User: The target is a DinB family protein from Ignavibacteria.

Target sequence: MKRNESLAEEYYSTIFGDPWYGSSVKNILEVVTKNNSKVKIAPNTHSIEEILLHMWSWTEEVNSRLCGGLPKEPVMDDWPKLSDFQKLSWAELKKQFFNESKSIINTIRNFPEERLDETVGIERNAPLGTGISFASMISGLIQHNVYHAAQISLLNKCI

Starting minibinder sequence: MKKELSILDNVLARREFREKFPSVSYPEAFFASYDDKTKSSLYLVKGFDKKGNLVESDYFRFS

Predicted complex (target, then binder):
């Protein structure tokens, strides 16, 4: 199996599949109610909906980089403003994240294997370390999704 | 009411463009117009190859 296809399979498993280490992001999000998604457990914490917006924001930015866009601050911001997304219900927000996830998985499946070790674009104000490869960026995004999904799961149990 | 700029619609338009033209390297979305009768915004999306050449464009409407 080509390296890009292996990464796409790992990404798919994390979001939609049945990973050996626990629940997929999809299954974690399916048990979060609209009301629970808005709760902040402390003044300087993020709600589940803010975390999901953050995950979507970076998924969109990384997808753009894989398609040839220059690395930059995400269009949606690092931590999206709720006012920019207020017309989306909780169900619609989840759907948008899953659609972006399907989009980037397809991008990875079509990504030339020989480019995976190339350095991502022109380095400018990148939040994820300097001079990383496309392969490292994809792996880091998978880890970022697992990291935040674990936060969401714990928060949902604490609310 | 006029909608001249929406971060959400920008993101959705670029995603929809990538799905329609999967061989294009990257899209950039621009607000084109707002139709008050339908309460919808029109976006022009331009698709560029890896050398920065414009190779595709299309319009997408959101409400």
């Amino acid at each position: 199996m080509k390296r890009n296809e292996s990464l796409a399979e790992e990404y798919y498993s994390t979001i939609f599949g049945d990973p050996w280490y626990g629940s997929s992001v999809k299954n974690i999000l399916e048990v979060v109610t609209k009301n629970n998604s808005k709760v902040k457990i402390a003044p300087n914490t993020h709600s589940i909906e803010e975390i999901l917006l953050h995950m979507w924001s970076w998924t969109e930015e990384v997808n753009s980089r894989l398609c040839g866009g220059l690395p930059k601050e995400p269009v949606m911001d690092d931590w999206p403003k709720l006012s920019d997304f207020q017309k989306l219900s909780w169900a619609e927000l989840k759907k948008q994240f899953f659609n972006e996830s399907k989009s980037i998985i397809n991008t990875i499946r079509n990504f030339p294997e020989e480019r995976l070790d190339e350095t991502v674009g022109i380095e400018r104000n990148a939040p994820l370390g300097t001079g990383i490869s496309f392969a490292s960026m994809i792996s880091g995004l998978i880890q970022h999704n697992v990291y935040h999904a674990a936060q969401i799961s714990l928060l949902n149990k604490c609310i | 009411m006029k909608k001249e700029l929406s971060i959400l619609d920008n993101v959705l338009a670029r995603r929809e463009f990538r799905e329609k033209f999967p061989s294009v390297s990257y899209p950039e979305a621009f607000f084109a117009s707002y139709d008050d009768k339908t309460k919808s915004s029109l976006y022009l999306v331009k698709g560029f190859d890896k050398k920065g050449n414009l190779v595709e464009s299309d319009y997408f409407r959101f409400s």

Model: All structures and effects of sequence changes here are inferred from computed predictions, not measured.

User: Binder helix residue V11 packs against target W56 and M76, while binder loop residue K50 lies near the like-charged target R115. Could V11Q with K50Y tighten the hold?

Model: No, a far looser hold is predicted, with no reliable pose to read contacts from. Polar glutamine may suit the hydrophobic W56 and M76 poorly, though K50Y could also contribute.

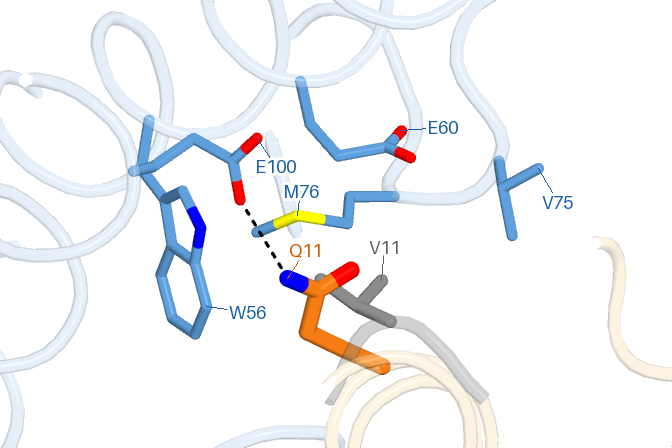
V11Q near target W56 and M76, with the old side chain gray, the new one orange and target residues blue. In every panel, a dashed line is a polar contact in that particular model; the text follows the consensus of the predictions, so the two can differ.

User: Binder helix residue L8 rests on target F85, K87 and L88, and binder strand residue Y26 on target G68 and G69. Characterise the effect of L8F with Y26T.

Model: Unfavourable: predicted binding suffers, and the pose is uncertain. Phenylalanine may fit leucine's space badly, or threonine may be too small to cover the glycines.

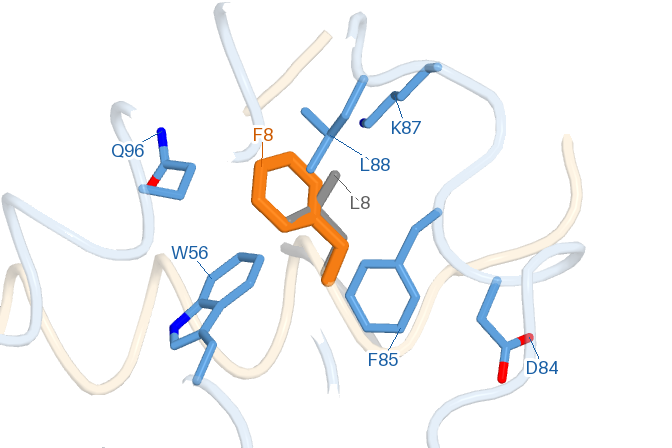
L8F near target F85, K87 and L88.

User: Binder K50 sits near target R115, and the binder's C-terminal S63 makes a backbone hydrogen bond to target K87. Imagine K50R with S63D. How would affinity compare?

Model: Predicted affinity is higher, so this becomes the parent sequence. R50 remains near R115 and D63 keeps the backbone bond. Aspartate may complement K87's positive charge, but the unchanged contacts leave the gain unexplained.

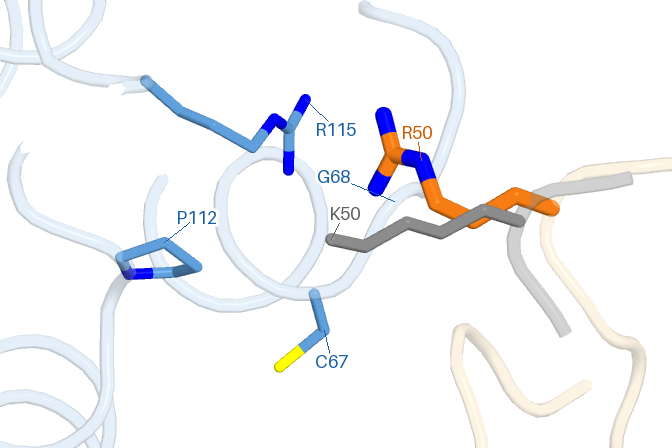
K50R near target C67, P112 and R115.

User: Binder loop residue L5 has no lasting contact, and binder helix residue L12 grazes target Q96. Would the L5Y, L12F variant bind more weakly or more strongly?

Model: Much more strongly, the predictions say, and both changes are kept. Y5 only brushes target V75, but F12 packs against Q96, plausibly because its ring reaches further. Binder Y26 and R50 gain packing on target C67, and Y26 bonds to target R124, although binder D9 loses its salt bridge to target K87.

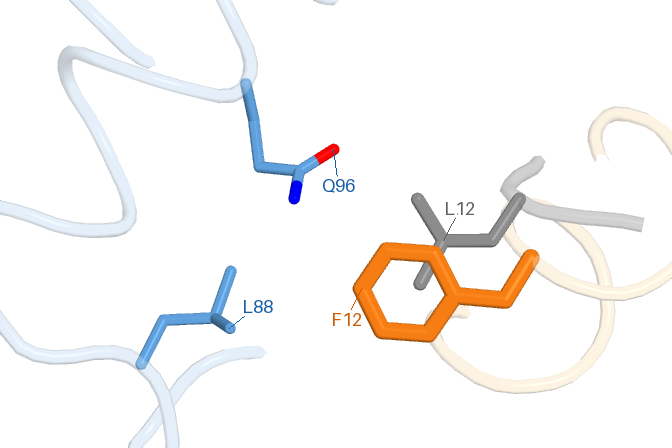
L12F near target L88 and Q96.

User: Binder helix residue R18 now just brushes target N63. Binder Y26 covers target C67, G68 and G69 and hydrogen-bonds to R124. Tell me plainly whether R18E with Y26R helps or harms.

Model: It harms predicted binding severely, so the parent stays. E18 makes no stable contact, and R26 holds only target G68, by packing and a backbone bond. Binder R50 loses target L66, C67 and E123. Arginine probably cannot replace the ring's broad coverage, and E18 may be repelled by nearby target glutamates.

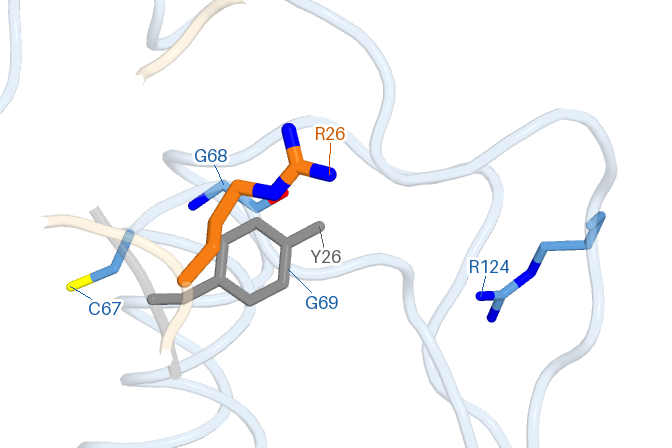
Y26R near target C67, G68, G69 and R124.

User: In the binder's helix, I7 packs against target M76 and F85, while F17 has no regular partner. Could I7V with F17M tighten the hold?

Model: Yes, a tighter hold is predicted, and both changes carry forward. V7 adds target V75 and D84 to its contacts, while M17 stays unengaged. Binder S25 gains a bond to target C67's backbone, though binder Y26 and R50 lose target R124 and E123 respectively. The smaller valine may let the helix settle closer.

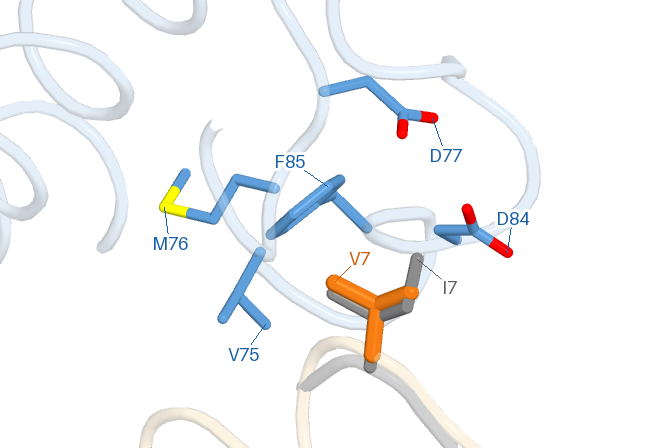
I7V near target V75, M76, D84 and F85.

User: Binder L8 lies against target F85 and L88, and binder F12 against target Q96. Characterise the effect of L8I with F12Y.

Model: Unfavourable: modelled binding suffers, and the parent stands. Both new residues keep the same partners, while binder V11 loses packing on target E60. Isoleucine's branching or tyrosine's hydroxyl may disturb the fit, but the contacts explain little.

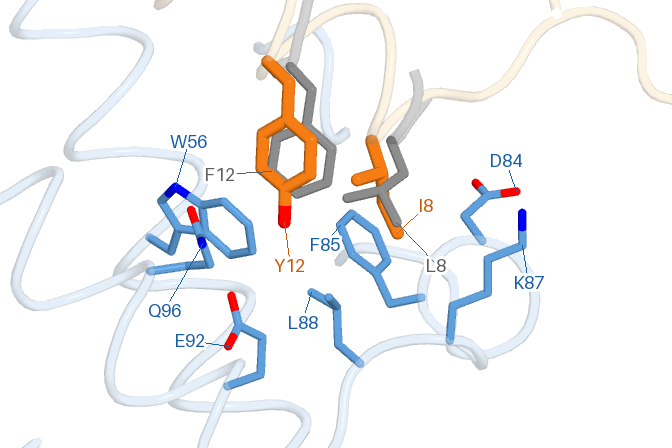
L8I and F12Y near target F85, L88 and Q96.

User: Binder Y5 skims target V75, and binder helix residue R14 forms a salt bridge with target E60. Imagine Y5L with R14K. How would affinity compare?

Model: Predicted affinity is far lower than the parent's. L5 has no persistent contact. K14 keeps the bridge but lies near the positive target K72, and binder V7 and V11 lose target V75 and E60 respectively. Charge alone may not replace arginine's reach and shape, although losing Y5 could also matter.

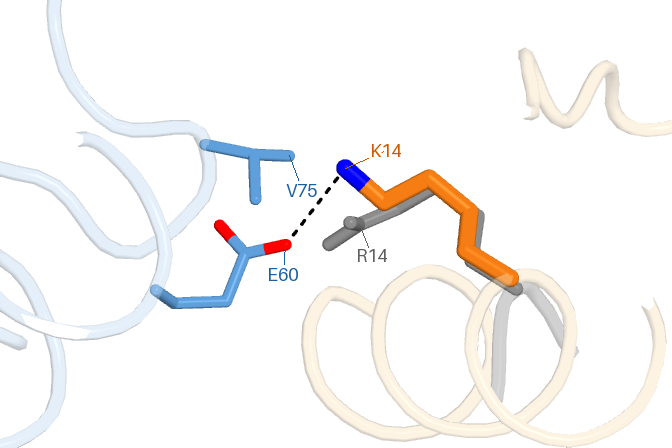
R14K near target E60 and V75.

User: Binder helix residue R15 hydrogen-bonds to target Q96, and binder R18 lightly touches target N63, C67, S103 and T107. Would the R15K, R18K variant bind more weakly or more strongly?

Model: More strongly, by prediction, making it the new parent sequence. K15 forms a salt bridge with target E100, and K18 only grazes C67. Binder V11 gains packing on target W56 and binder F12 on target L88, while binder V7 loses target V75. The charge pair and added hydrophobic packing plausibly account for the gain.

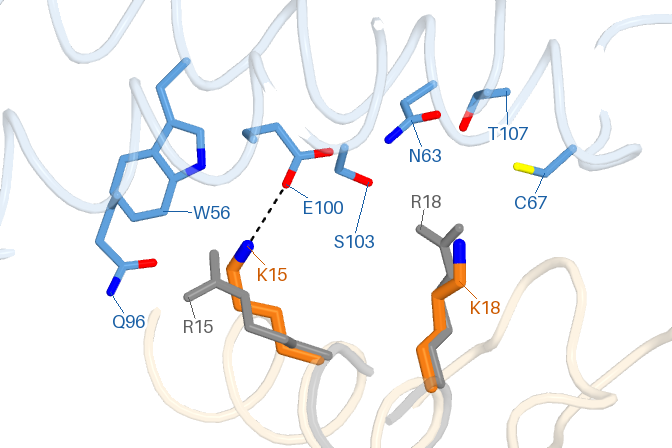
R15K and R18K near target C67, Q96 and E100.

User: Binder V11 sits against target W56 and M76, and binder Y26 across target C67 to G69. Tell me plainly whether V11A with Y26F helps or harms.

Model: It greatly harms predicted binding, and neither change is kept. F26 preserves the ring's packing, whereas A11 only skims target E60 and M76. Alanine seems too small to fill valine's space, though a role for tyrosine's hydroxyl cannot be excluded.

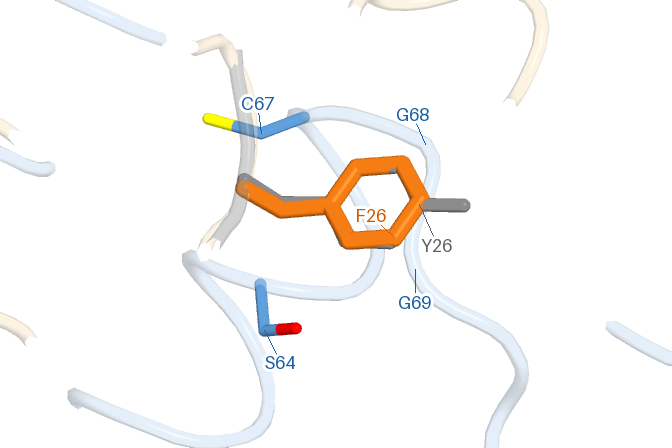
Y26F near target C67, G68 and G69.

User: Binder F12 packs against target L88 and Q96, and binder Y26 against target C67 to G69. Could F12L with Y26G tighten the hold?

Model: No, the modelled hold is far looser than the parent's. L12 merely brushes Q96, and G26 merely brushes C67. Binder S25 and D63 lose their hydrogen bonds. Some contacts appear, including binder P27 on target G68, but they apparently cannot replace two aromatic rings.

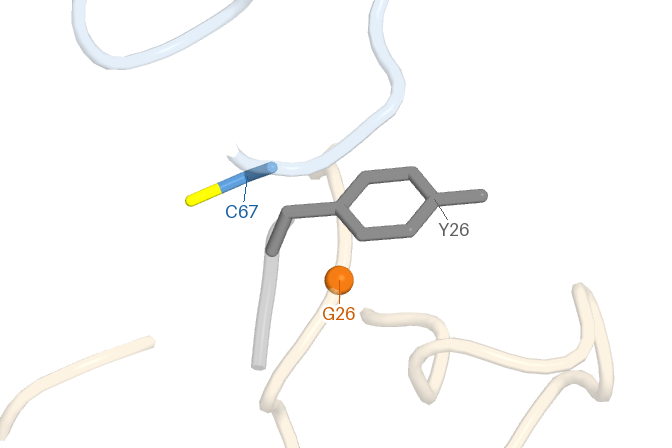
Y26G near target C67, with the old binder laid onto the new pose.

User: Binder K15 pairs with target E100, and binder strand residue S25 bonds to target C67's backbone. Characterise the effect of K15H with S25I.

Model: Strongly unfavourable: predicted binding suffers, so the parent remains. H15 makes a hydrogen bond to E100 in place of the salt bridge, and I25 only packs on C67. Binder Y26 loses target G68, and binder R50 its bond to target L66. Mostly neutral histidine and hydroxyl-free isoleucine probably weaken two polar anchors.

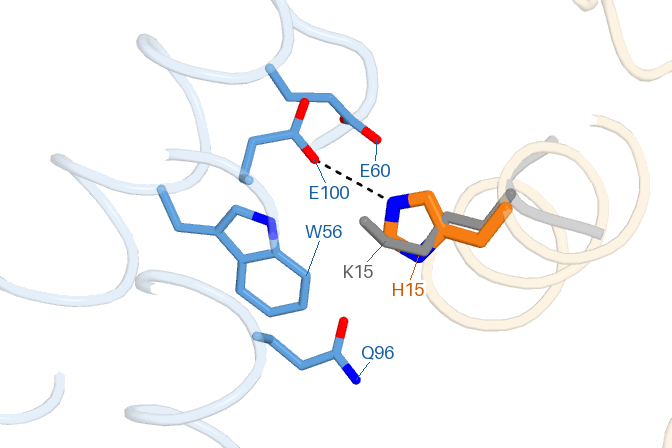
K15H near target Q96 and E100.

User: Binder V7 nestles against target M76, D84 and F85, and binder R14 pairs with target E60. Imagine V7N with R14H. How would affinity compare?

Model: Predicted affinity is far below the parent's, with no dependable pose. Asparagine brings polarity to a largely hydrophobic patch, and histidine lacks arginine's length and reliable charge. Either could be responsible.

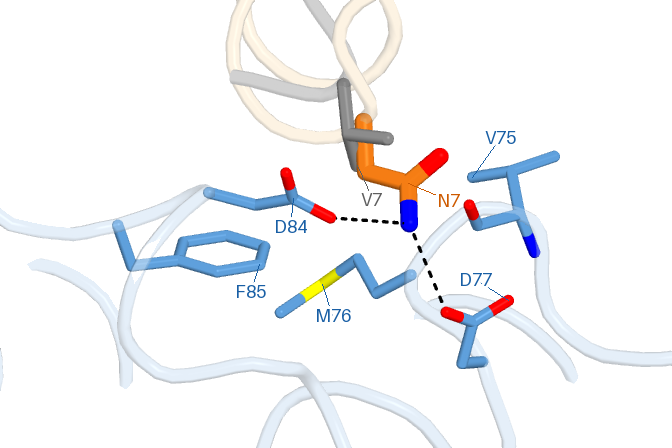
V7N near target M76, D84 and F85.

User: Binder L8 contacts target F85 and L88, and binder R14 bridges to target E60. Would the L8V, R14A variant bind more weakly or more strongly?

Model: Much more weakly than the parent, most likely, and the prediction cannot place it confidently. Valine may fall short of leucine's partners, and alanine cannot form a salt bridge.

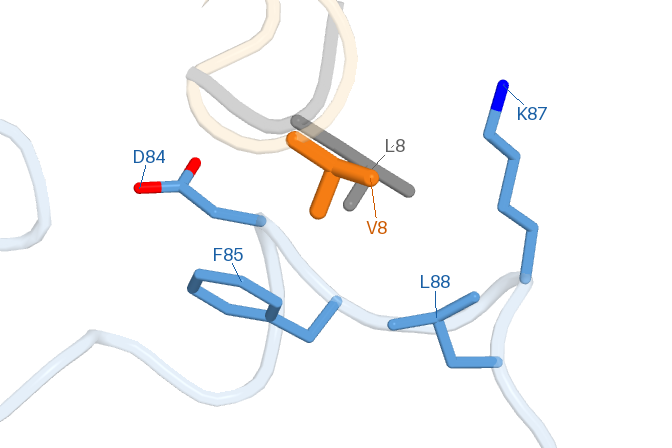
L8V near target F85 and L88.

User: Binder V7 touches target M76, D84 and F85, while binder R14 holds target E60. Tell me plainly whether V7Y with R14Y helps or harms.

Model: It harms predicted binding badly, leaving the pose uncertain and the parent in place. Tyrosine may crowd the space at 7, and at 14 it offers E60 no positive charge.

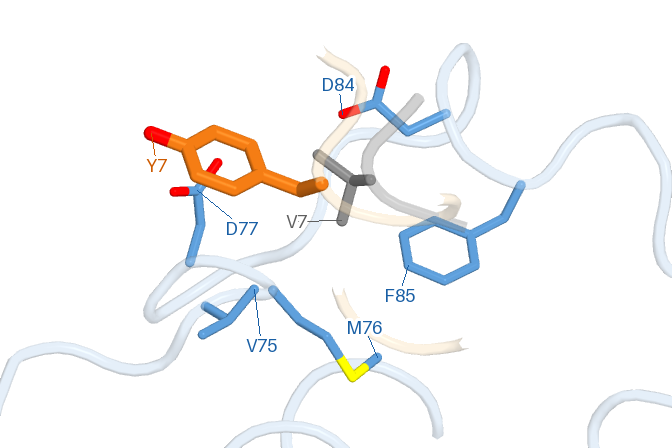
V7Y near target M76, D84 and F85.

User: Binder R14 and K15 form salt bridges with target E60 and E100 respectively. Could R14I with K15E tighten the hold?

Model: No, a far looser hold is predicted, without a trustworthy pose, so neither is kept. Both positive partners are gone, and E15 would probably repel E100.

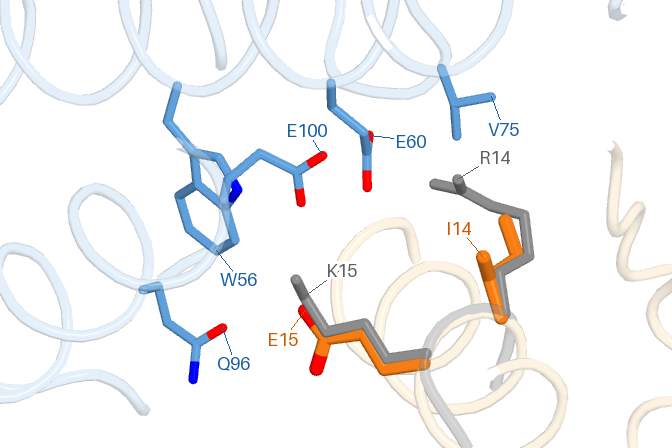
R14I and K15E near target E60 and E100, with the variant laid onto the earlier design's pose.

User: Which design is best overall, and what does this target want?

Model: The best carries L5Y, I7V, L12F, R15K, F17M, R18K, K50R and S63D. It is predicted to bind far better than the start, with a confidently modelled interface.

Best sequence: MKKEYSVLDNVFARKEMKEKFPSVSYPEAFFASYDDKTKSSLYLVKGFDRKGNLVESDYFRFD

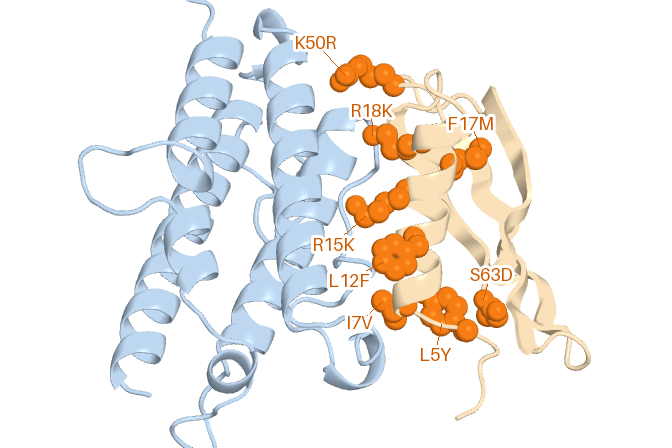
The whole final complex, with the target pale blue, the binder pale orange and side chains that differ from the start as orange spheres.

Changes came in pairs, so individual preferences are inferences. The predictions favor a well-fitted hydrophobic face on the binder's helix: valine at 7 against target M76, D84 and F85, leucine at 8 against F85 and L88, valine at 11 against W56 and M76, and phenylalanine at 12 against L88 and Q96. Beside it, they favor binder R14 and K15 pairing with target E60 and E100.

On the binder's strand, they favor S25 bonding to target C67's backbone and Y26 lying across C67 to G69. Binder R50 and D63 add hydrogen bonds to target L66 and K87.

The predictions argue against polar or bulky residues at binder position 7, polar or tiny ones at 11, reshaping L8 or F12, and removing K15's charge or S25's hydroxyl. Every variant replacing R14 or Y26 fares worse in the predictions, even with the similar lysine or phenylalanine.